Interviewer: The target is a response regulator from Methylicorpusculum, possibly just one domain of it, with this sequence: MTTPYEKQQTKISIASFNKPSIMTGYNAVNFRILLIEDEPAEANLVKMALRENKIQCQLHHVTDGLEALEFLRNGNSENAEFQSPDIILLDVNMPRMNGQEFLTEIKSDINLSYIPVIVFSSADSESEISTSYQLGAASHIIKPTDMAAFIDTFRIIDAYWFKLTRLPNKPYSDFVSIE

The starting minibinder is: SSRALDMLLEYATQPGYDPEDQGAEADDEDLRQAYIQYLADDFGYSEDELNEMSSAEVAELAKERYLEANQ

Co-folded model of the target and the binder:
Amino acid sequence: MTTPYEKQQTKISIASFNKPSIMTGYNAVNFRILLIEDEPAEANLVKMALRENKIQCQLHHVTDGLEALEFLRNGNSENAEFQSPDIILLDVNMPRMNGQEFLTEIKSDINLSYIPVIVFSSADSESEISTSYQLGAASHIIKPTDMAAFIDTFRIIDAYWFKLTRLPNKPYSDFVSIE
Amino acid sequence: SSRALDMLLEYATQPGYDPEDQGAEADDEDLRQAYIQYLADDFGYSEDELNEMSSAEVAELAKERYLEANQ
Repeated sequence: MTTPYEKQQTKISIASFNKPSIMTGYNAVNFRILLIEDEPAEANLVKMALRENKIQCQLHHVTDGLEALEFLRNGNSENAEFQSPDIILLDVNMPRMNGQEFLTEIKSDINLSYIPVIVFSSADSESEISTSYQLGAASHIIKPTDMAAFIDTFRIIDAYWFKLTRLPNKPYSDFVSIE
Repeated sequence: SSRALDMLLEYATQPGYDPEDQGAEADDEDLRQAYIQYLADDFGYSEDELNEMSSAEVAELAKERYLEANQ
């Protein structure tokens, strides 16, 4: 693999909380999103919001929690090109595999628990929000009812998850074997 | 129609809607099926008839009916 030109950063400034503005491997700025959503119109709203914000990402869409687990666990297949998503957008409104069951399953799996799950739901009840966090969701976002607000929500997701924070690339344990 | 589909149709029928989005919309099989269901359920179209139309034709018909119903 070709290493990035700027891999030679020799020191880390302790006085700075700024994240590096330069991402290694300019093709690798395509963040991977797994969308779990059974309604086509909802999935399309997400696609439009990403496009309107010009977010550089790859979106994989599945329609229930069982399909999602099959996709995530396919990383043990002979397909060496598989890469886990950087974040999961989970709609809990109407899952065949309940979205809470999915969240429980993924957070109990040591190989997958590192992936942030963002619950993206129409429900605004305190009990549902509380349950999302208790089960290990990284956040619970209530779907806006207006398209401008919907688009702006994804601008904020991009700013926080892809530009502000650092995300783990891969589980450390499986890929620690140095050649 | 679902609330999500209404949001899509309202946005897609606004003046100045991005033509690039129209192309991507026409190629989306999930969205095509959502438009077919909308036209069948709310306007009585035959699914057999709609399935013979292109995705672009289905999308345009859905937008026309949305505008008429929301005048």

Designer: All structures and binding effects here are model predictions, so experiments might show something different.

Interviewer: What happens when the binder gets isoleucine in place of Leu5, methionine in place of Tyr17 and proline in place of Glu29?

Designer: It ranks higher and becomes the parent sequence, the design that further replacements build on. The new residues hardly explain why: Ile5 only grazes target Ala41, Met17 gives up the tyrosine's contact with target Met48, and position 29 stays off the interface. Elsewhere, binder Arg3 gains a hydrogen bond to the backbone of target Pro144, and binder Glu25 takes over from Asp21 against target Arg51.

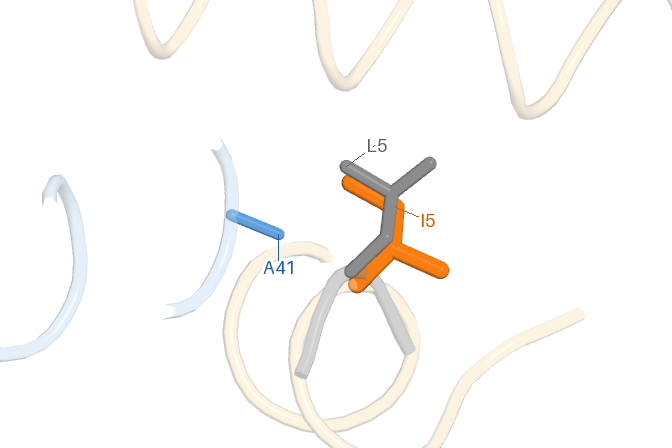
Isoleucine in place of Leu5 near Ala41, with the old side chain gray, the new one orange and target residues blue. Throughout, dashed lines are the polar contacts of just the one model drawn; the text counts only contacts that most of the models share.

Interviewer: How about tryptophan in place of Leu8, valine in place of Tyr11 and glutamate in place of Asp28?

Designer: That is far less likely to bind, by the model, and no reliable pose emerges. In the parent sequence, Leu8 and Tyr11 of the first helix cover a largely hydrophobic target patch including Leu45, Met48 and Met147. Tryptophan may crowd it, while valine cannot reproduce the tyrosine's hydrogen bond to target Glu52.

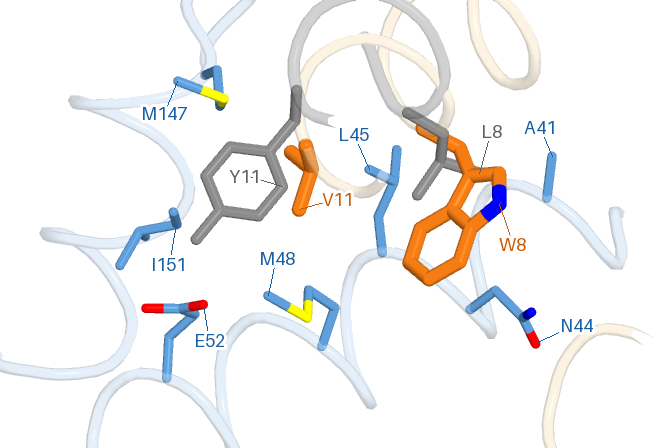
Tryptophan in place of Leu8 and valine in place of Tyr11, with target Leu45, Met48, Glu52 and Met147.

Interviewer: And glutamate in place of Tyr11, with lysine in place of Ala34?

Designer: The design ranks far lower, with no dependable placement on the target. Glutamate would bring a negative charge beside target Glu52 and its hydrophobic neighbors. Lysine may be too long where Ala34, in the binder's third helix, meets target Ala41. Either could be responsible.

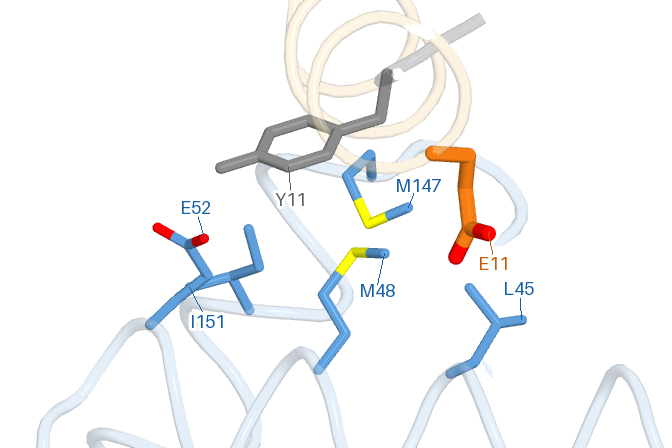
Glutamate in place of Tyr11, laid onto the earlier pose, with target Met48, Glu52 and Met147.

Interviewer: What about valine in place of Met7, histidine in place of Glu25 and asparagine in place of Gln33?

Designer: It ranks about level, so the parent sequence stays. Val7 retains target Leu45, Asp146 and Met147 but no longer reaches Thr145 or Phe150. His25 touches target Arg51 without the former salt bridge, and Asn33 still meets target Pro40. A smaller hydrophobic residue seems tolerable at position 7, at least in this combination.

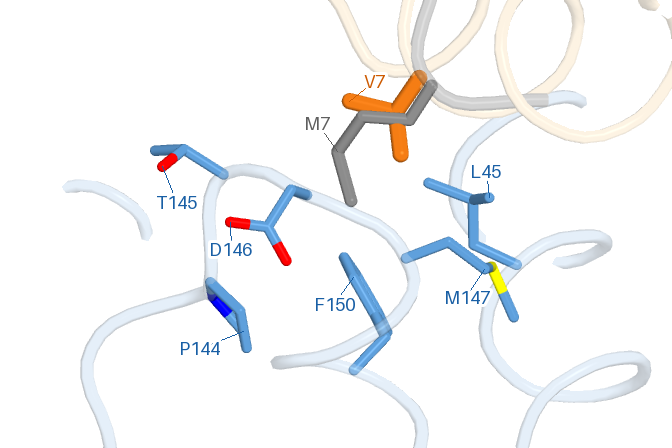
Valine in place of Met7, with target Leu45, Thr145, Met147 and Phe150.

Interviewer: Suppose there is tyrosine in place of Met7 and tyrosine in place of Asp28.

Designer: This is predicted to bind much worse, and its position is uncertain. A rigid ring may not fit where flexible methionine lies between target Leu45 and Phe150. The binder's loop also loses the charge that pairs Asp28 with target Lys47.

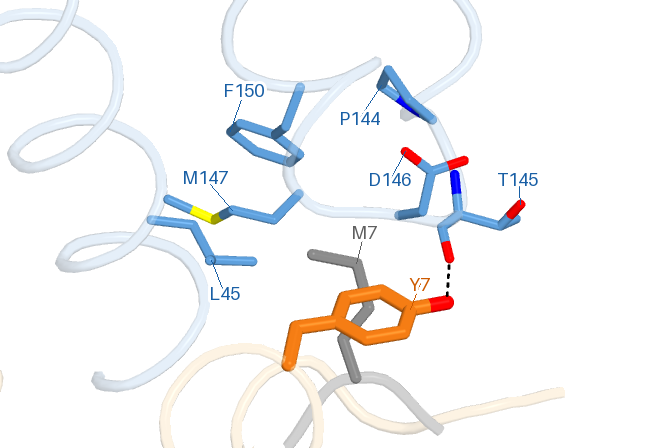
Tyrosine in place of Met7, with target Leu45, Met147 and Phe150.

Interviewer: What does phenylalanine in place of both Met7 and Leu8 do?

Designer: It underperforms in silico. Phe7 loses target Asp146 and Phe150, while Phe8 loses target Ala41 and only brushes Asn44, Leu45, Met48 and Met147. Both rings are hydrophobic, so the difficulty is probably shape: a bigger side chain need not pack more closely.

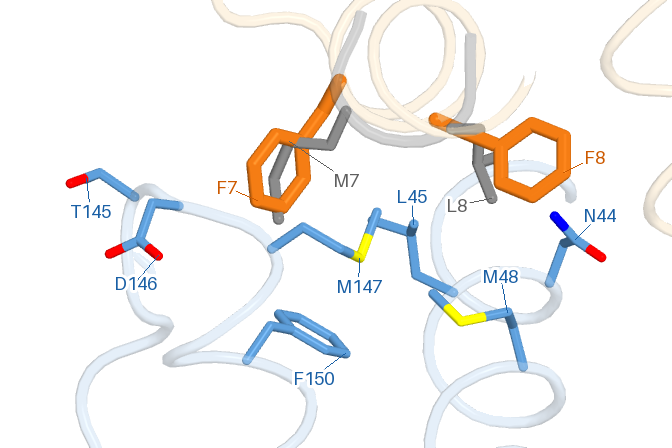
Phenylalanine in place of Met7 and Leu8, with target Leu45, Met48, Met147 and Phe150.

Interviewer: How does the binder fare with arginine in place of Ala4 and glutamine in place of Ala34?

Designer: By the model, it is much less likely to bind, with no convincing pose. Both alanines sit against target Ala41, and Ala4 also touches target Glu42 and Leu45. Arginine could in principle pair with Glu42, but these close approaches may leave no room for long side chains.

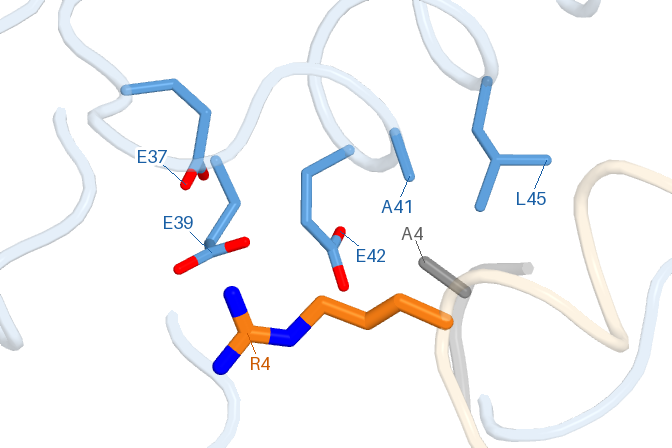
Arginine in place of Ala4, with target Ala41, Glu42 and Leu45.

Interviewer: Take histidine in place of Leu8, aspartate in place of Glu25 and methionine in place of Leu31.

Designer: That ranks lower. Asp25 keeps the salt bridge to target Arg51, though with less packing, and Met31 keeps the contact with target Asn44. His8 forms a hydrogen bond to the backbone of target Ala41 but loses Met48. That polar contact may be a poor trade for leucine's hydrophobic fit.

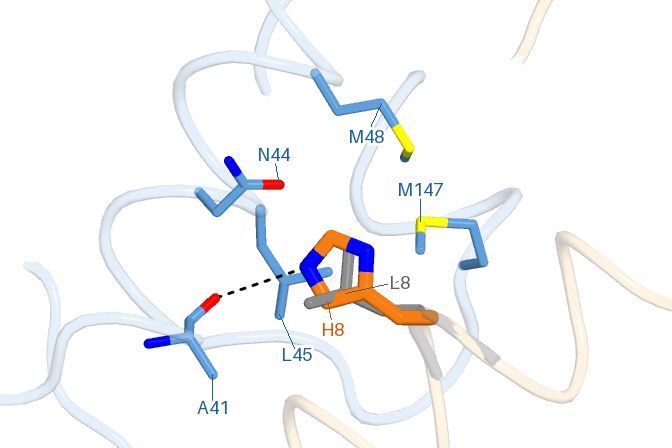
Histidine in place of Leu8, with target Ala41, Asn44, Leu45 and Met48.

Interviewer: And glutamate in place of Ala4, with threonine in place of Asp28?

Designer: This is expected to be a far weaker binder, and the model cannot place it reliably. Glutamate would add bulk and like charge beside target Glu42, while neutral threonine cannot maintain the salt bridge to target Lys47.

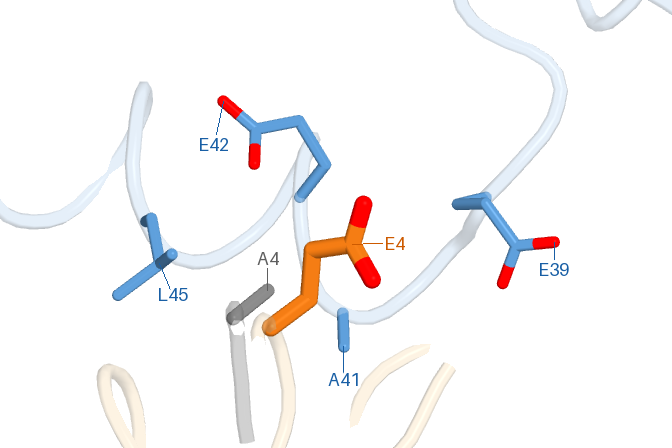
Glutamate in place of Ala4, with target Ala41, Glu42 and Leu45.

Interviewer: What comes of arginine in place of both Leu8 and Tyr11, plus tryptophan in place of Asp28?

Designer: The variant underperforms badly in silico, leaving no trustworthy pose. Two charges would lie on the hydrophobic surface around target Leu45 and Met48, probably costing more than any pairing with Glu52 could repay. Tryptophan also removes the acid facing target Lys47.

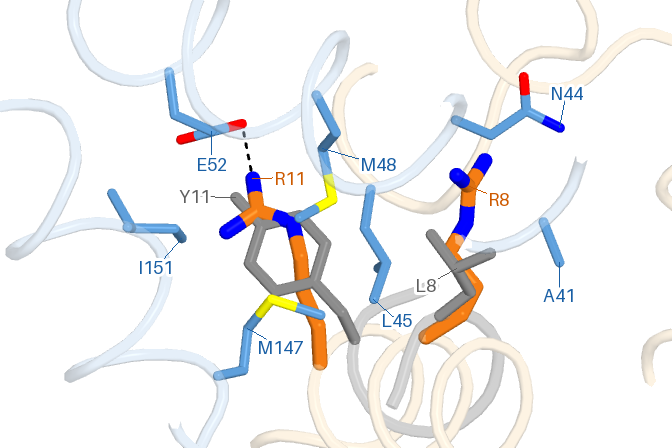
Arginine in place of Leu8 and Tyr11, with target Leu45, Met48, Glu52 and Met147.

Interviewer: How about histidine in place of Arg3, threonine in place of Met7 and asparagine in place of Leu8?

Designer: Predicted binding is far worse, with no settled arrangement. Histidine is unlikely to preserve Arg3's salt bridge to target Glu42. Threonine and asparagine put short polar groups where hydrophobic ones cover target Leu45, plausibly weakening the first helix's grip.

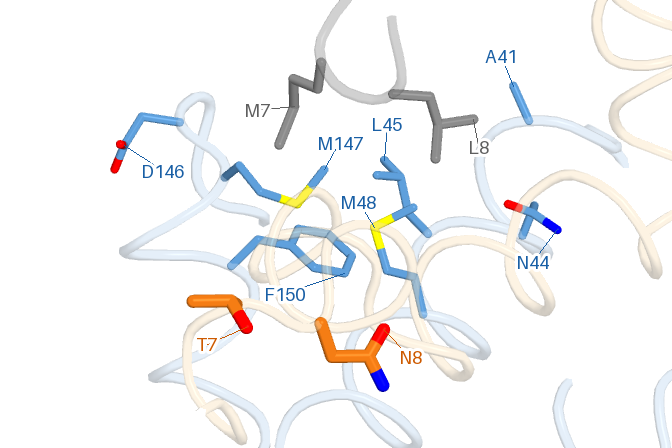
Threonine in place of Met7 and asparagine in place of Leu8, laid onto the earlier pose, with target Leu45, Met48 and Phe150.

Interviewer: What happens with leucine in place of both Ala24 and Gln33?

Designer: It outperforms the parent sequence in silico, and both replacements carry forward. Leu24, in the second helix, reaches target Met48, where alanine made no lasting contact. Leu33 rests on target Pro40 as glutamine did, and binder Ala34 now joins it. Leucine plausibly suits these nonpolar partners, though neither replacement can be credited alone.

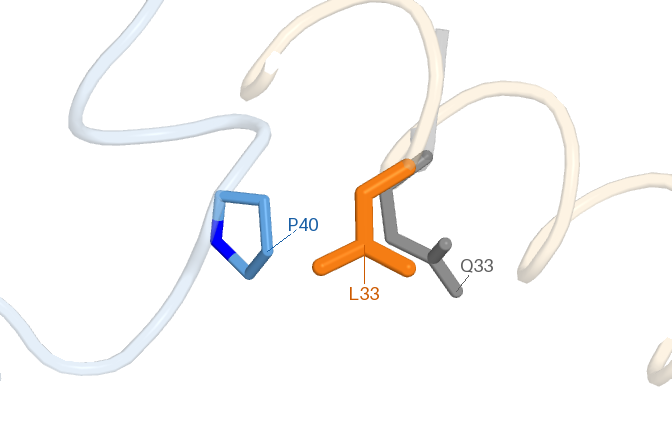
Leucine in place of Gln33, beside target Pro40.

Interviewer: Consider valine in place of both Ala4 and Leu8, with leucine in place of Asp28.

Designer: It ranks far below the new parent sequence, and the binder shifts. Val4 keeps alanine's partners, but Val8 trades target Ala41 and Leu45 for Met48, which binder Tyr11 and Leu24 lose. Leu28 forfeits both a hydrogen bond to target Asn44 and the Lys47 salt bridge. Even modest changes in shape may unseat this helix.

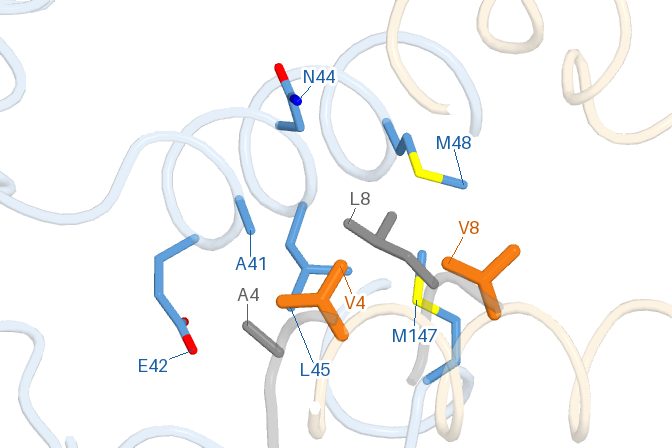
Valine in place of Ala4 and Leu8, with target Ala41, Leu45 and Met48.

Interviewer: And lysine in place of Met7, arginine in place of Gly23 and tyrosine in place of Asp30?

Designer: A much weaker binder is expected, in an altered pose. Lys7 keeps target Leu45 and hydrogen-bonds to the Pro144 backbone, but loses Met147 and Phe150, perhaps because its charge avoids them. Arg23 lacks glycine's backbone hydrogen bond to target Arg51. Tyr30 touches target His61, abandoning Pro40 and the salt bridge with Lys47.

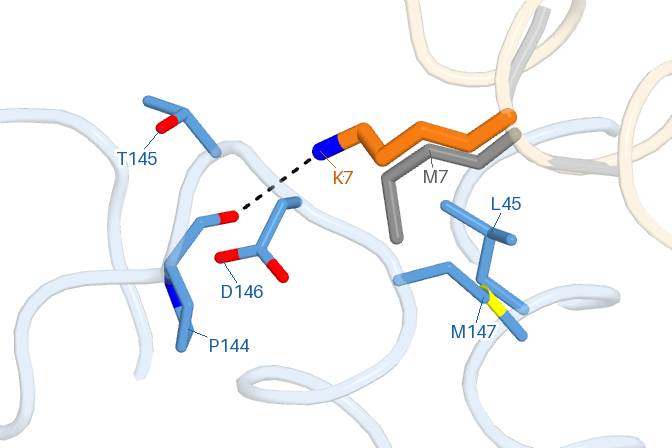
Lysine in place of Met7, with the old binder laid onto the new pose, near target Leu45, Pro144 and Met147.

Interviewer: What about phenylalanine in place of Ala4, valine in place of Leu8 and glutamate in place of Asp21?

Designer: It is predicted to bind far worse. The binder moves, with Phe4 occupying the target's Ala41 and Leu45 surface that Leu8 covered, and Val8 displaced to target Met147. Glu21 loses aspartate's faint contact with target Glu52. The large ring may push the helix out of register.

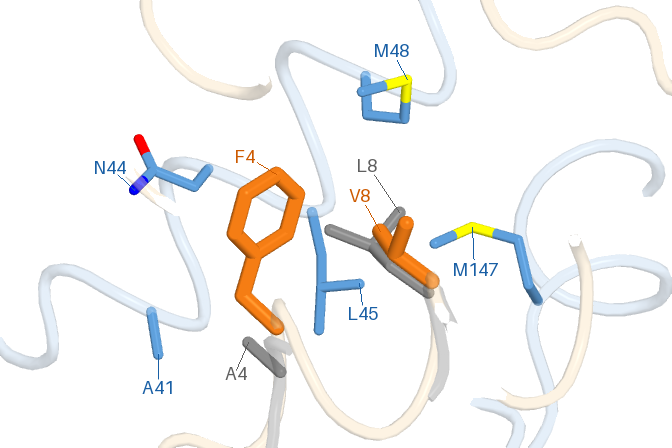
Phenylalanine in place of Ala4 and valine in place of Leu8, with the old binder laid onto the new pose, near target Ala41, Leu45 and Met147.

Interviewer: Suppose the binder has glutamate in place of Ala26, glutamine in place of Asp27 and asparagine in place of Asp41.

Designer: The model finds it more likely to bind, making it the parent sequence. None of these positions holds a steady target contact before or after. Binder Asp30 gains a hydrogen bond to target His61, while Leu24 loses target Met48. The contacts offer no clear explanation.

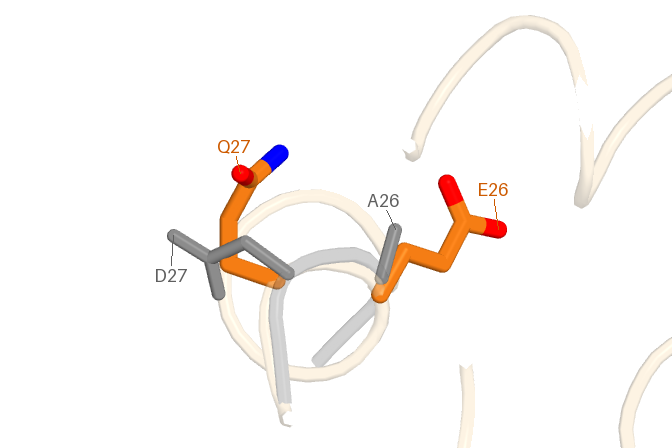
Glutamate in place of Ala26 and glutamine in place of Asp27, with the old binder laid onto the new pose and no target residue close enough to draw.

Interviewer: And glutamate in place of Ala4, methionine in place of Leu33 and leucine in place of Ala34?

Designer: That ranks far lower, without a credible pose. Glutamate again faces target Glu42, and the larger residues may disturb the third helix's close fit against target Pro40 and Ala41.

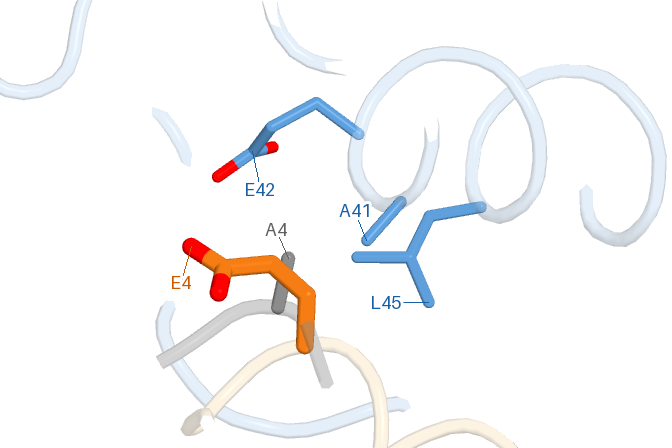
Glutamate in place of Ala4, beside target Ala41, Glu42 and Leu45.

Interviewer: Which design is best overall?

Designer: The one carrying Ile5, Met17, Leu24, Glu26, Gln27, Pro29, Leu33 and Asn41. It ranks far above the start and has a confidently predicted interface: SSRAIDMLLEYATQPGMDPEDQGLEEQDPDLRLAYIQYLANDFGYSEDELNEMSSAEVAELAKERYLEANQ

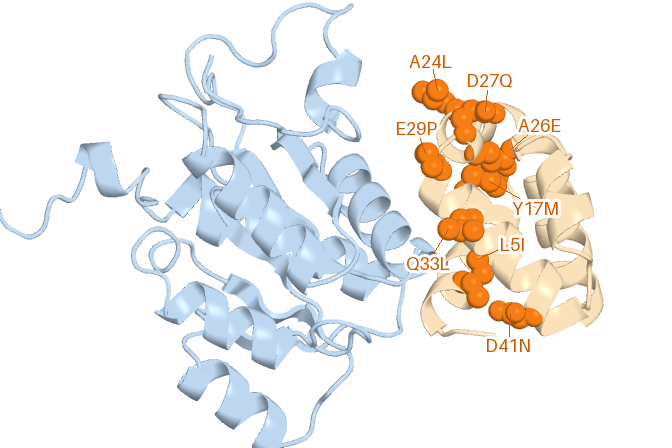
The final complex, with the target pale blue, the binder pale orange and side chains that differ from the start as orange spheres.

Interviewer: What does this target want from a binder?

Designer: The predictions favor a closely fitted first helix. On the binder, that means small Ala4 against target Ala41, nonaromatic hydrophobic residues at 7 and 8 over target Leu45, and Tyr11 covering target Met48 and Met147 while hydrogen-bonding to Glu52. Methionine at 7 reaches target Phe150, though valine appears tolerable, and leucine is preferred at 8.

Around that core, they favor binder Leu33 and small Ala34 against target Pro40, Leu31 against target Asn44, and acids at 28 and 30 facing target Lys47. Binder Arg3 pairs with target Glu42 and binder Glu25 with target Arg51, although one step loses both salt bridges without an evident penalty.

They discourage bulk at 4 and 34, rings or polar groups at 7 and 8, charge at 11, and losing Asp28. Because every step combines replacements, these preferences are inferred from patterns across steps.